# Recognition of a bacterial LytTR-type domain by a helical minibinder

The target was a bacterial HTH LytTR-type domain-containing protein, represented by a sequence that may be just one of its domains. Its binding site lay across several strands and adjoining loops, and offered acidic, polar and hydrophobic side chains. The binder had 83 residues in three helices. All structures and binding outcomes described here were computed, not measured.

Target sequence: MSSKVLIISNANELVRVKPERIVYVESDGNYSTMVLHDKTEHVFTMNLAHCQQMMEDQLGKEAMTFIRIGKSLIVNRAYIFKINVNKQQLVMSNMEVNQAFTLQASKEALKQLKTLIESEKEGKL

Starting binder: NLPPEAQRMFAGFAPELDLLQALASEARDAGDTERHQELMAEMDEFFGGMSEALEQAFGEEEGQRLMAEFLRRNRARRRRERQ

Computed backbone of the complex, before any changes:
């Protein structure tokens, strides 16, 4: 198992972040905001598709932990604590620091996420 | 609840970011890759300037919190306007 680091760079700065610290990425069109386990946030000028591709390019297989939900979210499946489709609510939690992140997403996106997680064979890997 | 100075700064940031977003989307849709890249770089500089302005006005820690708050409020506002 390798310890990889995601690198996000622009003309003026470079950010290095371990994938396990990333809770989710949320996009507003042409830019995205990355939210970390300690609730710090980093904005960068990539749309969500570019973010997804960057994660795949840099992280390889480890990028599989990041799931795109709808048009605006990439979530770290390791943080998914609760999905409530009827409330359109996704709760992300880092059990080590007792912090929770409550996100909204469409019922359709949450149904797909719930089905994906139900079909996963965690623990068999 | 935002301090009045932060409210004024947010009101100034929002229309400028909206314009950059609209121009970048227009360039992308037209297939103008070079202009799109230029606009994304301008947006990068805008975020850096916004972060610096907030940190200068409120200190590093509170400035970073306000930066995140602006982006959250702006995202929510834009989603309401699309509905």

Each variant was built from and compared with the best design so far, called the reference. All substitutions were in the binder.

## The acidic patch and its hydrophobic neighbours

The first variant combined A24E, R28L and R78E. Ala24 had grazed the target's Asn30, Arg28 had hydrogen-bonded to it, and Arg78 had formed a salt bridge with the target's Asp28. The combination was expected to hurt binding severely, and no reliable pose emerged. Placing a carboxylate opposite Asp28 plausibly caused repulsion, although the other substitutions may have contributed.

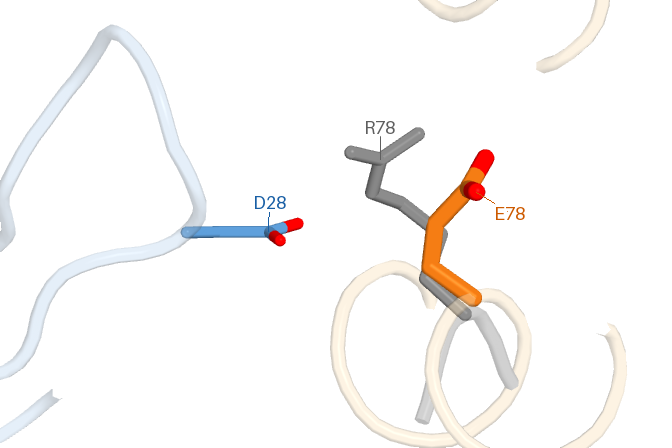
R78E near the target's Asp28, with the variant overlaid on the reference pose; old side chains are gray, new ones orange and target residues blue. The close-ups each come from a single predicted structure, whose polar contacts are dashed; some don't hold up in repeat predictions, and the text doesn't count them.

R75Q came next, alone. The binder's Arg75 had rested against the target's Glu26 and Asp28, forming a salt bridge with Glu26. This substitution was expected to hurt greatly, leaving the binder without a convincing placement. Glutamine can hydrogen-bond but is shorter and neutral, so the acidic patch probably depended on arginine's charge and reach.

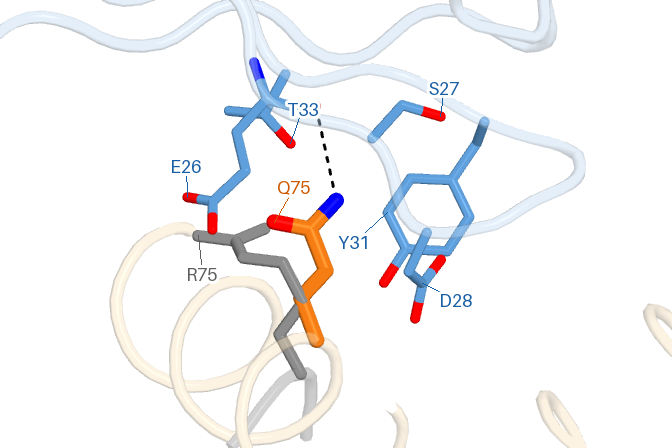
R75Q with the target's Glu26, Asp28, Tyr31 and Thr33.

A24E, F47E and M67Y were then combined. Phe47 had packed against the target's Tyr31, Val43 and Thr45, while Ala24 and Met67 had brushed its Asn30 and Val43, respectively. The changes were expected to hurt badly, and the complex could not be modelled reliably. Burying glutamate against a largely hydrophobic surface was a likely cost, since the charge would lose water without gaining a partner.

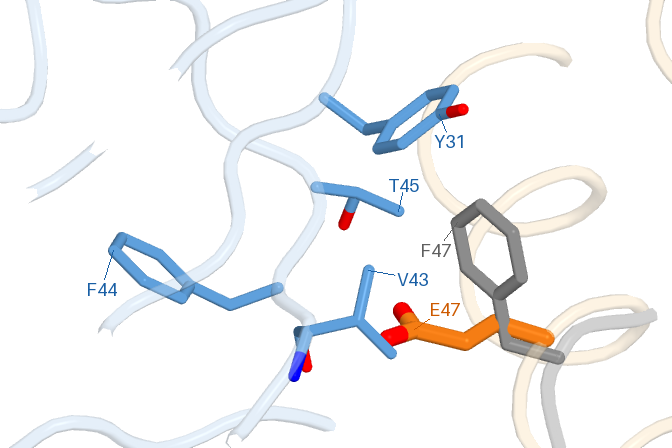
F47E, overlaid on the reference pose, with the target's Tyr31, Val43, Phe44 and Thr45.

Another variant carried M40E, E45Q and R75E. Met40 had lain against the target's Asn30 and Thr45, Glu45 had skimmed its Asn12, and Arg75 had paired with its Glu26. Together they were expected to hurt considerably, with no trustworthy pose. Since neutralizing position 75 had been damaging, reversing its charge may have been explanation enough.

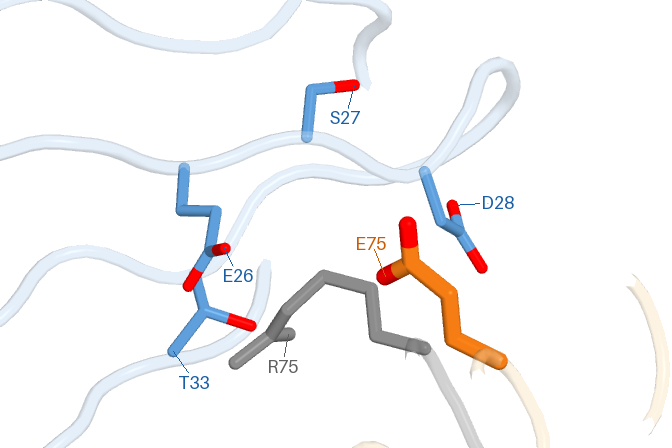
R75E with the target's Glu26, Ser27, Asp28 and Thr33.

## Helix 2 and the flanking helices

G48A altered a helix 2 glycine that had no persistent contact with the target. It was expected to help, and the variant became the reference. Ala48 made no lasting contact either. Alanine favors a helix more than glycine does, so it may have steadied the segment carrying the binder's Asp44 and Phe47.

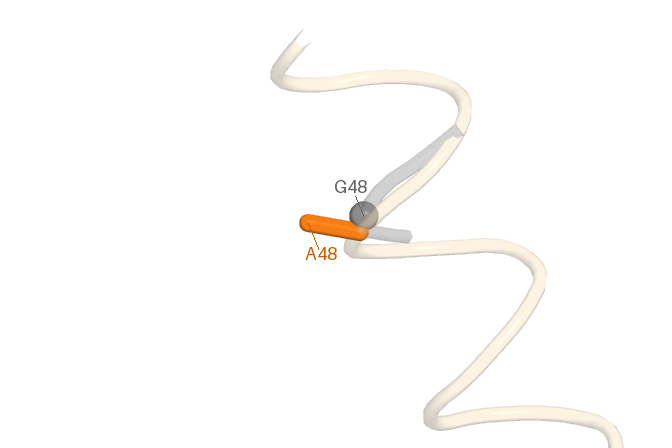
G48A, with no target residue near enough to be drawn.

The next variant brought together A24Q, F47I, N74H and R78H. Phe47 had covered the target's Tyr31, Val43 and Thr45, and Arg78 had paired with its Asp28. Ala24 had lightly touched the target's Asn30, and Asn74 its Asp28 and Tyr31. This set was expected to hurt markedly and gave no dependable pose. Histidine, short and mostly neutral, probably replaced arginine poorly, but the effect of isoleucine could not be separated out.

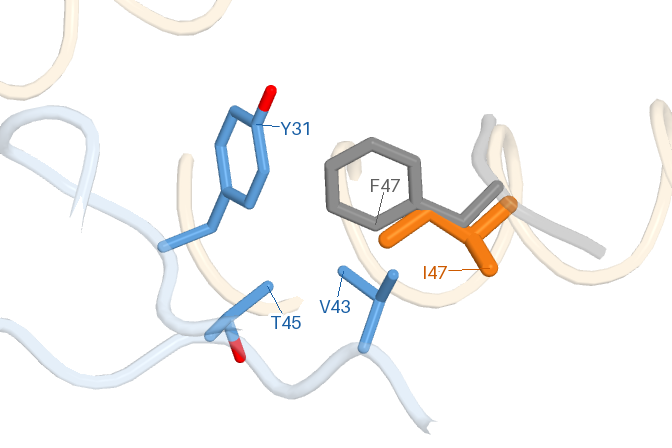
F47I with the target's Tyr31, Val43 and Thr45.

L17P, A68I, R78F and R82N followed. Leu17 had packed on the target's Tyr31, Ala68 had grazed its Glu41, and both arginines had formed salt bridges with its Asp28. Here the changes were expected to hurt heavily, and the binder's position became uncertain. Proline may have distorted helix 1, while neither phenylalanine nor asparagine could offset the charge of Asp28.

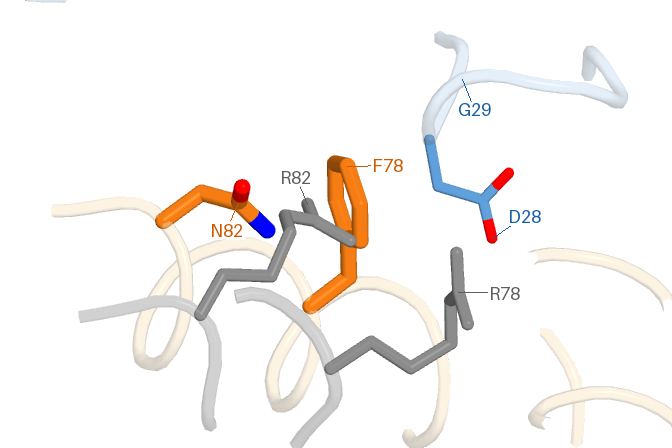
R78F and R82N with the target's Asp28 and Gly29.

E5L, S25D, M43L and E45Q were tried together. Glu5 had made no regular contact, Ser25 and Glu45 had hydrogen-bonded to the target's Asn30 and Asn12, respectively, and Met43 had packed on its Tyr31 and Thr45. The group was expected to help, and all four were carried forward. Asp25 kept the bond to Asn30, Leu43 packed on Asn30 and Thr45, and neither Leu5 nor Gln45 engaged the target steadily. Leucine, less flexible than methionine, may have fitted at lower cost, but no substitution could be credited individually.

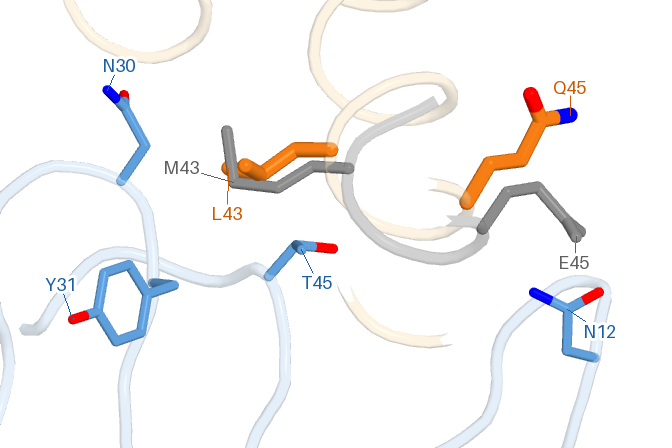
M43L and E45Q with the target's Asn12, Asn30, Tyr31 and Thr45.

F47Q, L71Y and R75E were introduced next. Phe47 and Leu71 had shared the target's Tyr31 and Val43, and Arg75 had supplemented its salt bridge to the target's Glu26 with a hydrogen bond to Thr33. The trio was expected to hurt severely, and no credible pose remained. Charge reversal probably repelled the acidic patch, while a polar amide and a bulky phenol may have spoiled the adjacent packing.

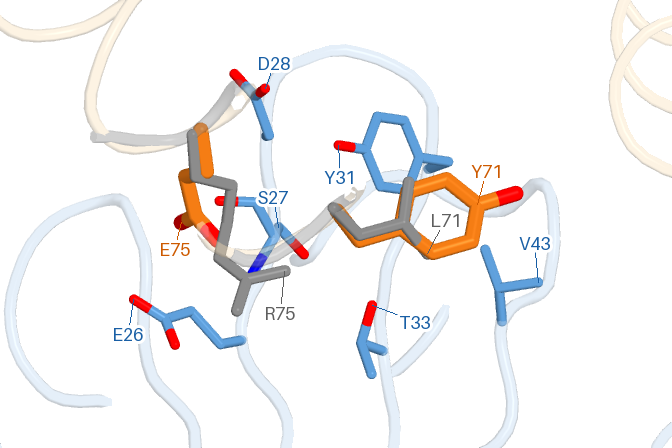
R75E and L71Y, overlaid on the reference pose, with the target's Glu26, Asp28, Tyr31 and Val43.

## Around the target's Asn30, Val43 and Thr45

The following variant contained D25S, M40K and D44N. Asp25 had hydrogen-bonded to the target's Asn30, Met40 had packed on its Asn30 and Thr45, and Asp44 had hydrogen-bonded to its Asn10 and Thr45. These changes were expected to hurt substantially. Ser25 still bonded to Asn30 and Lys40 reached the backbone of Thr45, but Asn44 lost the bond to Asn10. Elsewhere, the binder's Gln21 lost its bond to the Asn30 backbone, Leu43 left Asn30, and Leu71 left Tyr31. New contacts, including a salt bridge from Arg75 to the target's Glu41, suggested a shifted and less favorable fit.

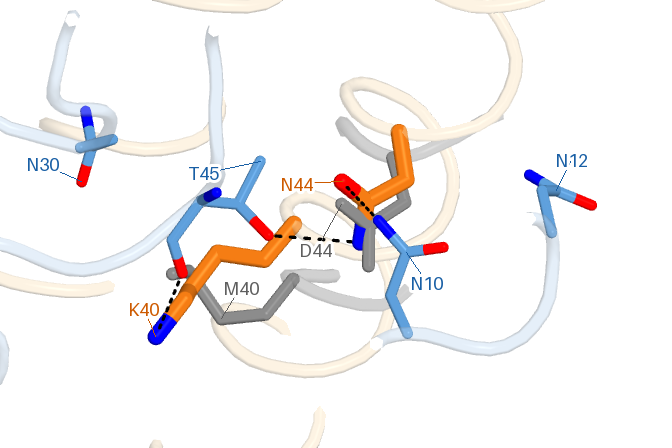
D44N and M40K with the target's Asn10, Asn12, Asn30 and Thr45.

A24I enlarged an alanine that had only brushed the target's Asn30. On its own, it was expected to hurt. Ile24 packed on Asn30 and the binder's Leu43 gained contact with the target's Tyr31, but Arg78 stopped packing on the target's Asp28. The added bulk may have nudged the binder, trading one contact for another.

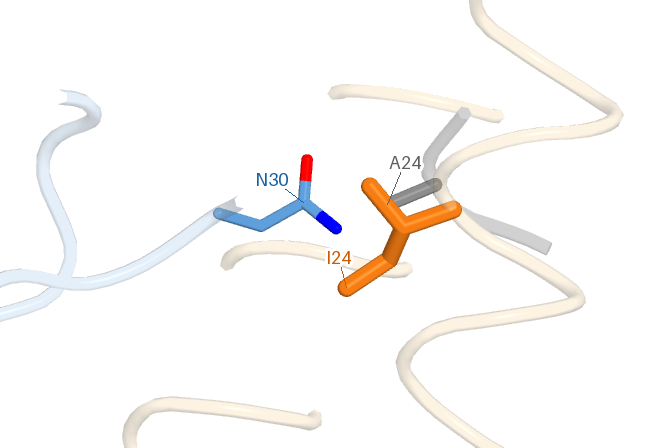
A24I beside the target's Asn30.

M67F replaced a methionine at the fringe of the target's Val43. The substitution was expected to hurt, even though Phe67 then packed against that valine. The contacts did not explain the loss.

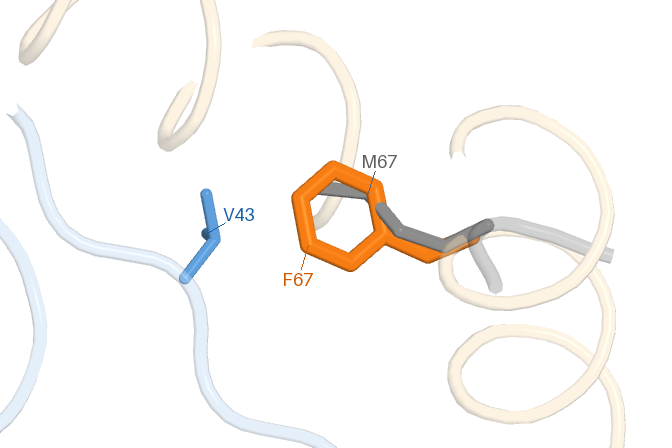
M67F beside the target's Val43.

A24I was next combined with E42A and F47L. Ala24 had skimmed the target's Asn30, Glu42 had no stable contact, and Phe47 had spanned the target's Tyr31, Val43 and Thr45. This combination was expected to help and became the reference. Ile24 packed on Asn30, Ala42 stayed clear of the target, and Leu47 packed only on Tyr31. Because A24I alone had been unfavorable, the gain presumably required one or both of its companions. A smaller hydrophobic residue at position 47 may have let the helices settle around the larger isoleucine.

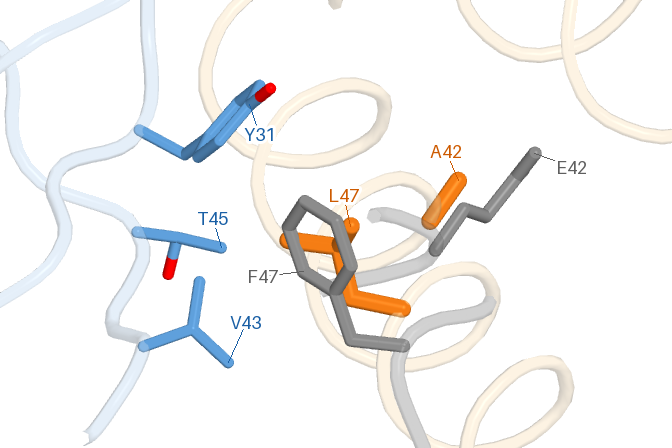
F47L and E42A with the target's Tyr31, Val43 and Thr45.

## Polar contacts along the loops and acidic patch

Q21T, M40S and R79A each shortened a side chain. Gln21 had hydrogen-bonded to the target's Asn30 and to the backbone of its Asp28 and Asn30, while packing on its Tyr31. Met40 had covered the target's Asn30 and Thr45, and Arg79 had bonded to its Glu26 and Ser72. The variant was expected to hurt greatly. Thr21 and Ser40 merely grazed Asn30 and Thr45, respectively, and Ala79 had no steady contact. The replacements apparently could not reach their partners.

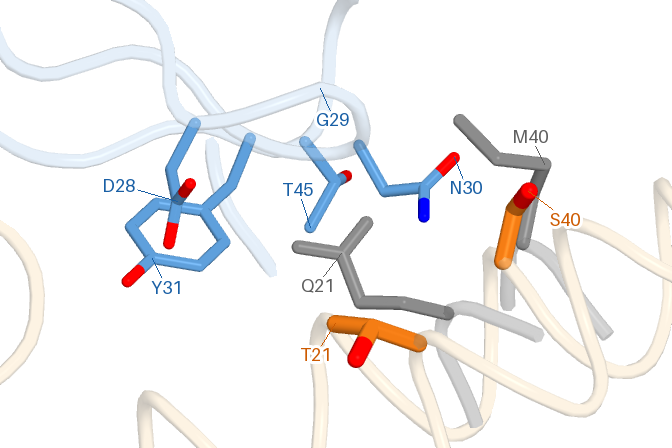
Q21T and M40S with the target's Asp28, Asn30, Tyr31 and Thr45.

M40F, L43A, R75K and R82A formed another set. Met40 and Leu43 had packed on the target's Asn30 and Thr45, Arg75 had paired with its Glu26, and Arg82 had lightly touched its Asp28. They were expected to hurt badly, yielding no reliable complex. Lysine retained the charge but lacked arginine's broad hydrogen-bonding group, which may have mattered, as may the altered packing on helix 2.

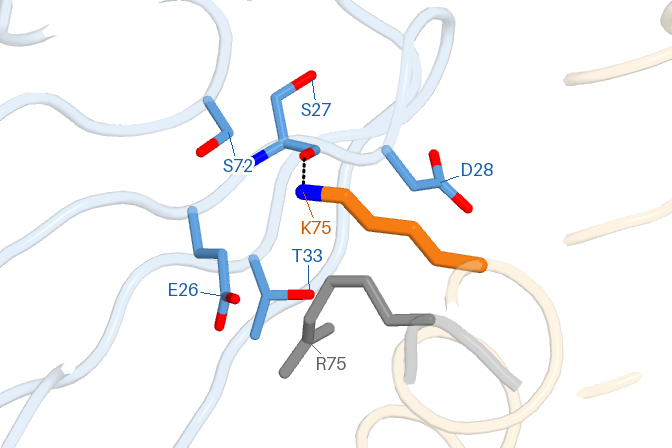
R75K with the target's Glu26, Asp28, Thr33 and Ser72.

M40A, D44E and E52R were also combined. Met40 had rested on the target's Asn30 and Thr45, and Glu52 had grazed its Asn12. Asp44 had packed on the target's Asn10, Ala11 and Thr45, hydrogen-bonding to the Ala11 backbone. This variant was expected to hurt, so the reference stood. Glu44 kept that bond and added one to Asn10, but no longer packed on Ala11 or Thr45. Ala40 scarcely reached Thr45, and Arg52 made no lasting contact. Thinner coverage of Thr45 probably outweighed the new bond.

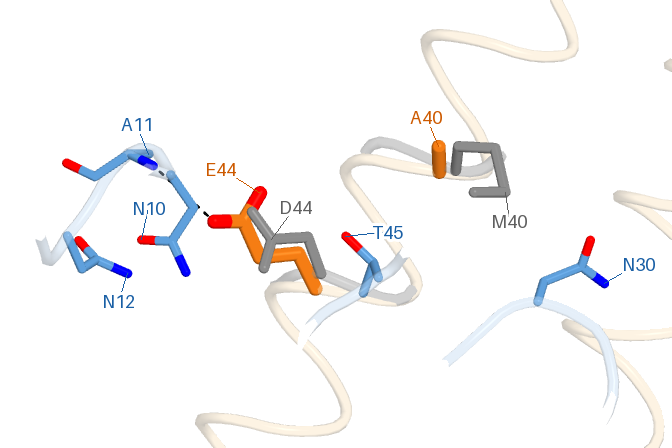
D44E and M40A with the target's Asn10, Ala11, Asn30 and Thr45.

## The whole interface

The best design was the variant that introduced A24I, E42A and F47L, retaining E5L, S25D, M43L, E45Q and G48A. It was predicted to bind far better than the starting design, with a confidently modelled interface in which the backbone of Ala48 also hydrogen-bonded to the target's Asn12.

Final binder: NLPPLAQRMFAGFAPELDLLQALIDEARDAGDTERHQELMAALDQFLAGMSEALEQAFGEEEGQRLMAEFLRRNRARRRRERQ

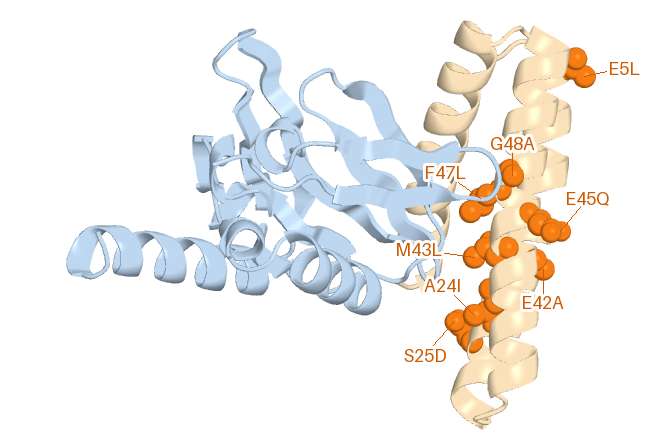
The final complex, with the target pale blue, the binder pale orange and side chains that differ from the start as orange spheres.

The predictions favored a cationic helix 3, with Arg75 and Arg79 facing the target's Glu26, Arg78 its Asp28, and Arg72 its Glu41. The evidence was clearest for Arg75, while Arg72 was never varied. Beside these, the binder's Leu17, Leu47 and Leu71 supplied moderately sized hydrophobic cover for the target's Tyr31, and Met40 and Leu43 covered its Asn30 and Thr45. The favored polar contacts came from Gln21 and Asp25 at the target's Asn30, and Asp44 at its Asn10–Ala11 segment. Alanine suited position 48.

The predictions argued against removing or reversing the arginine charges, placing polar groups at position 47, and shortening residues 21 or 40, although most of those changes were tested only in combination. Extra contact was not enough in itself: phenylalanine at position 67 was disfavored, and isoleucine at position 24 appeared in an improved design only alongside Ala42 and Leu47.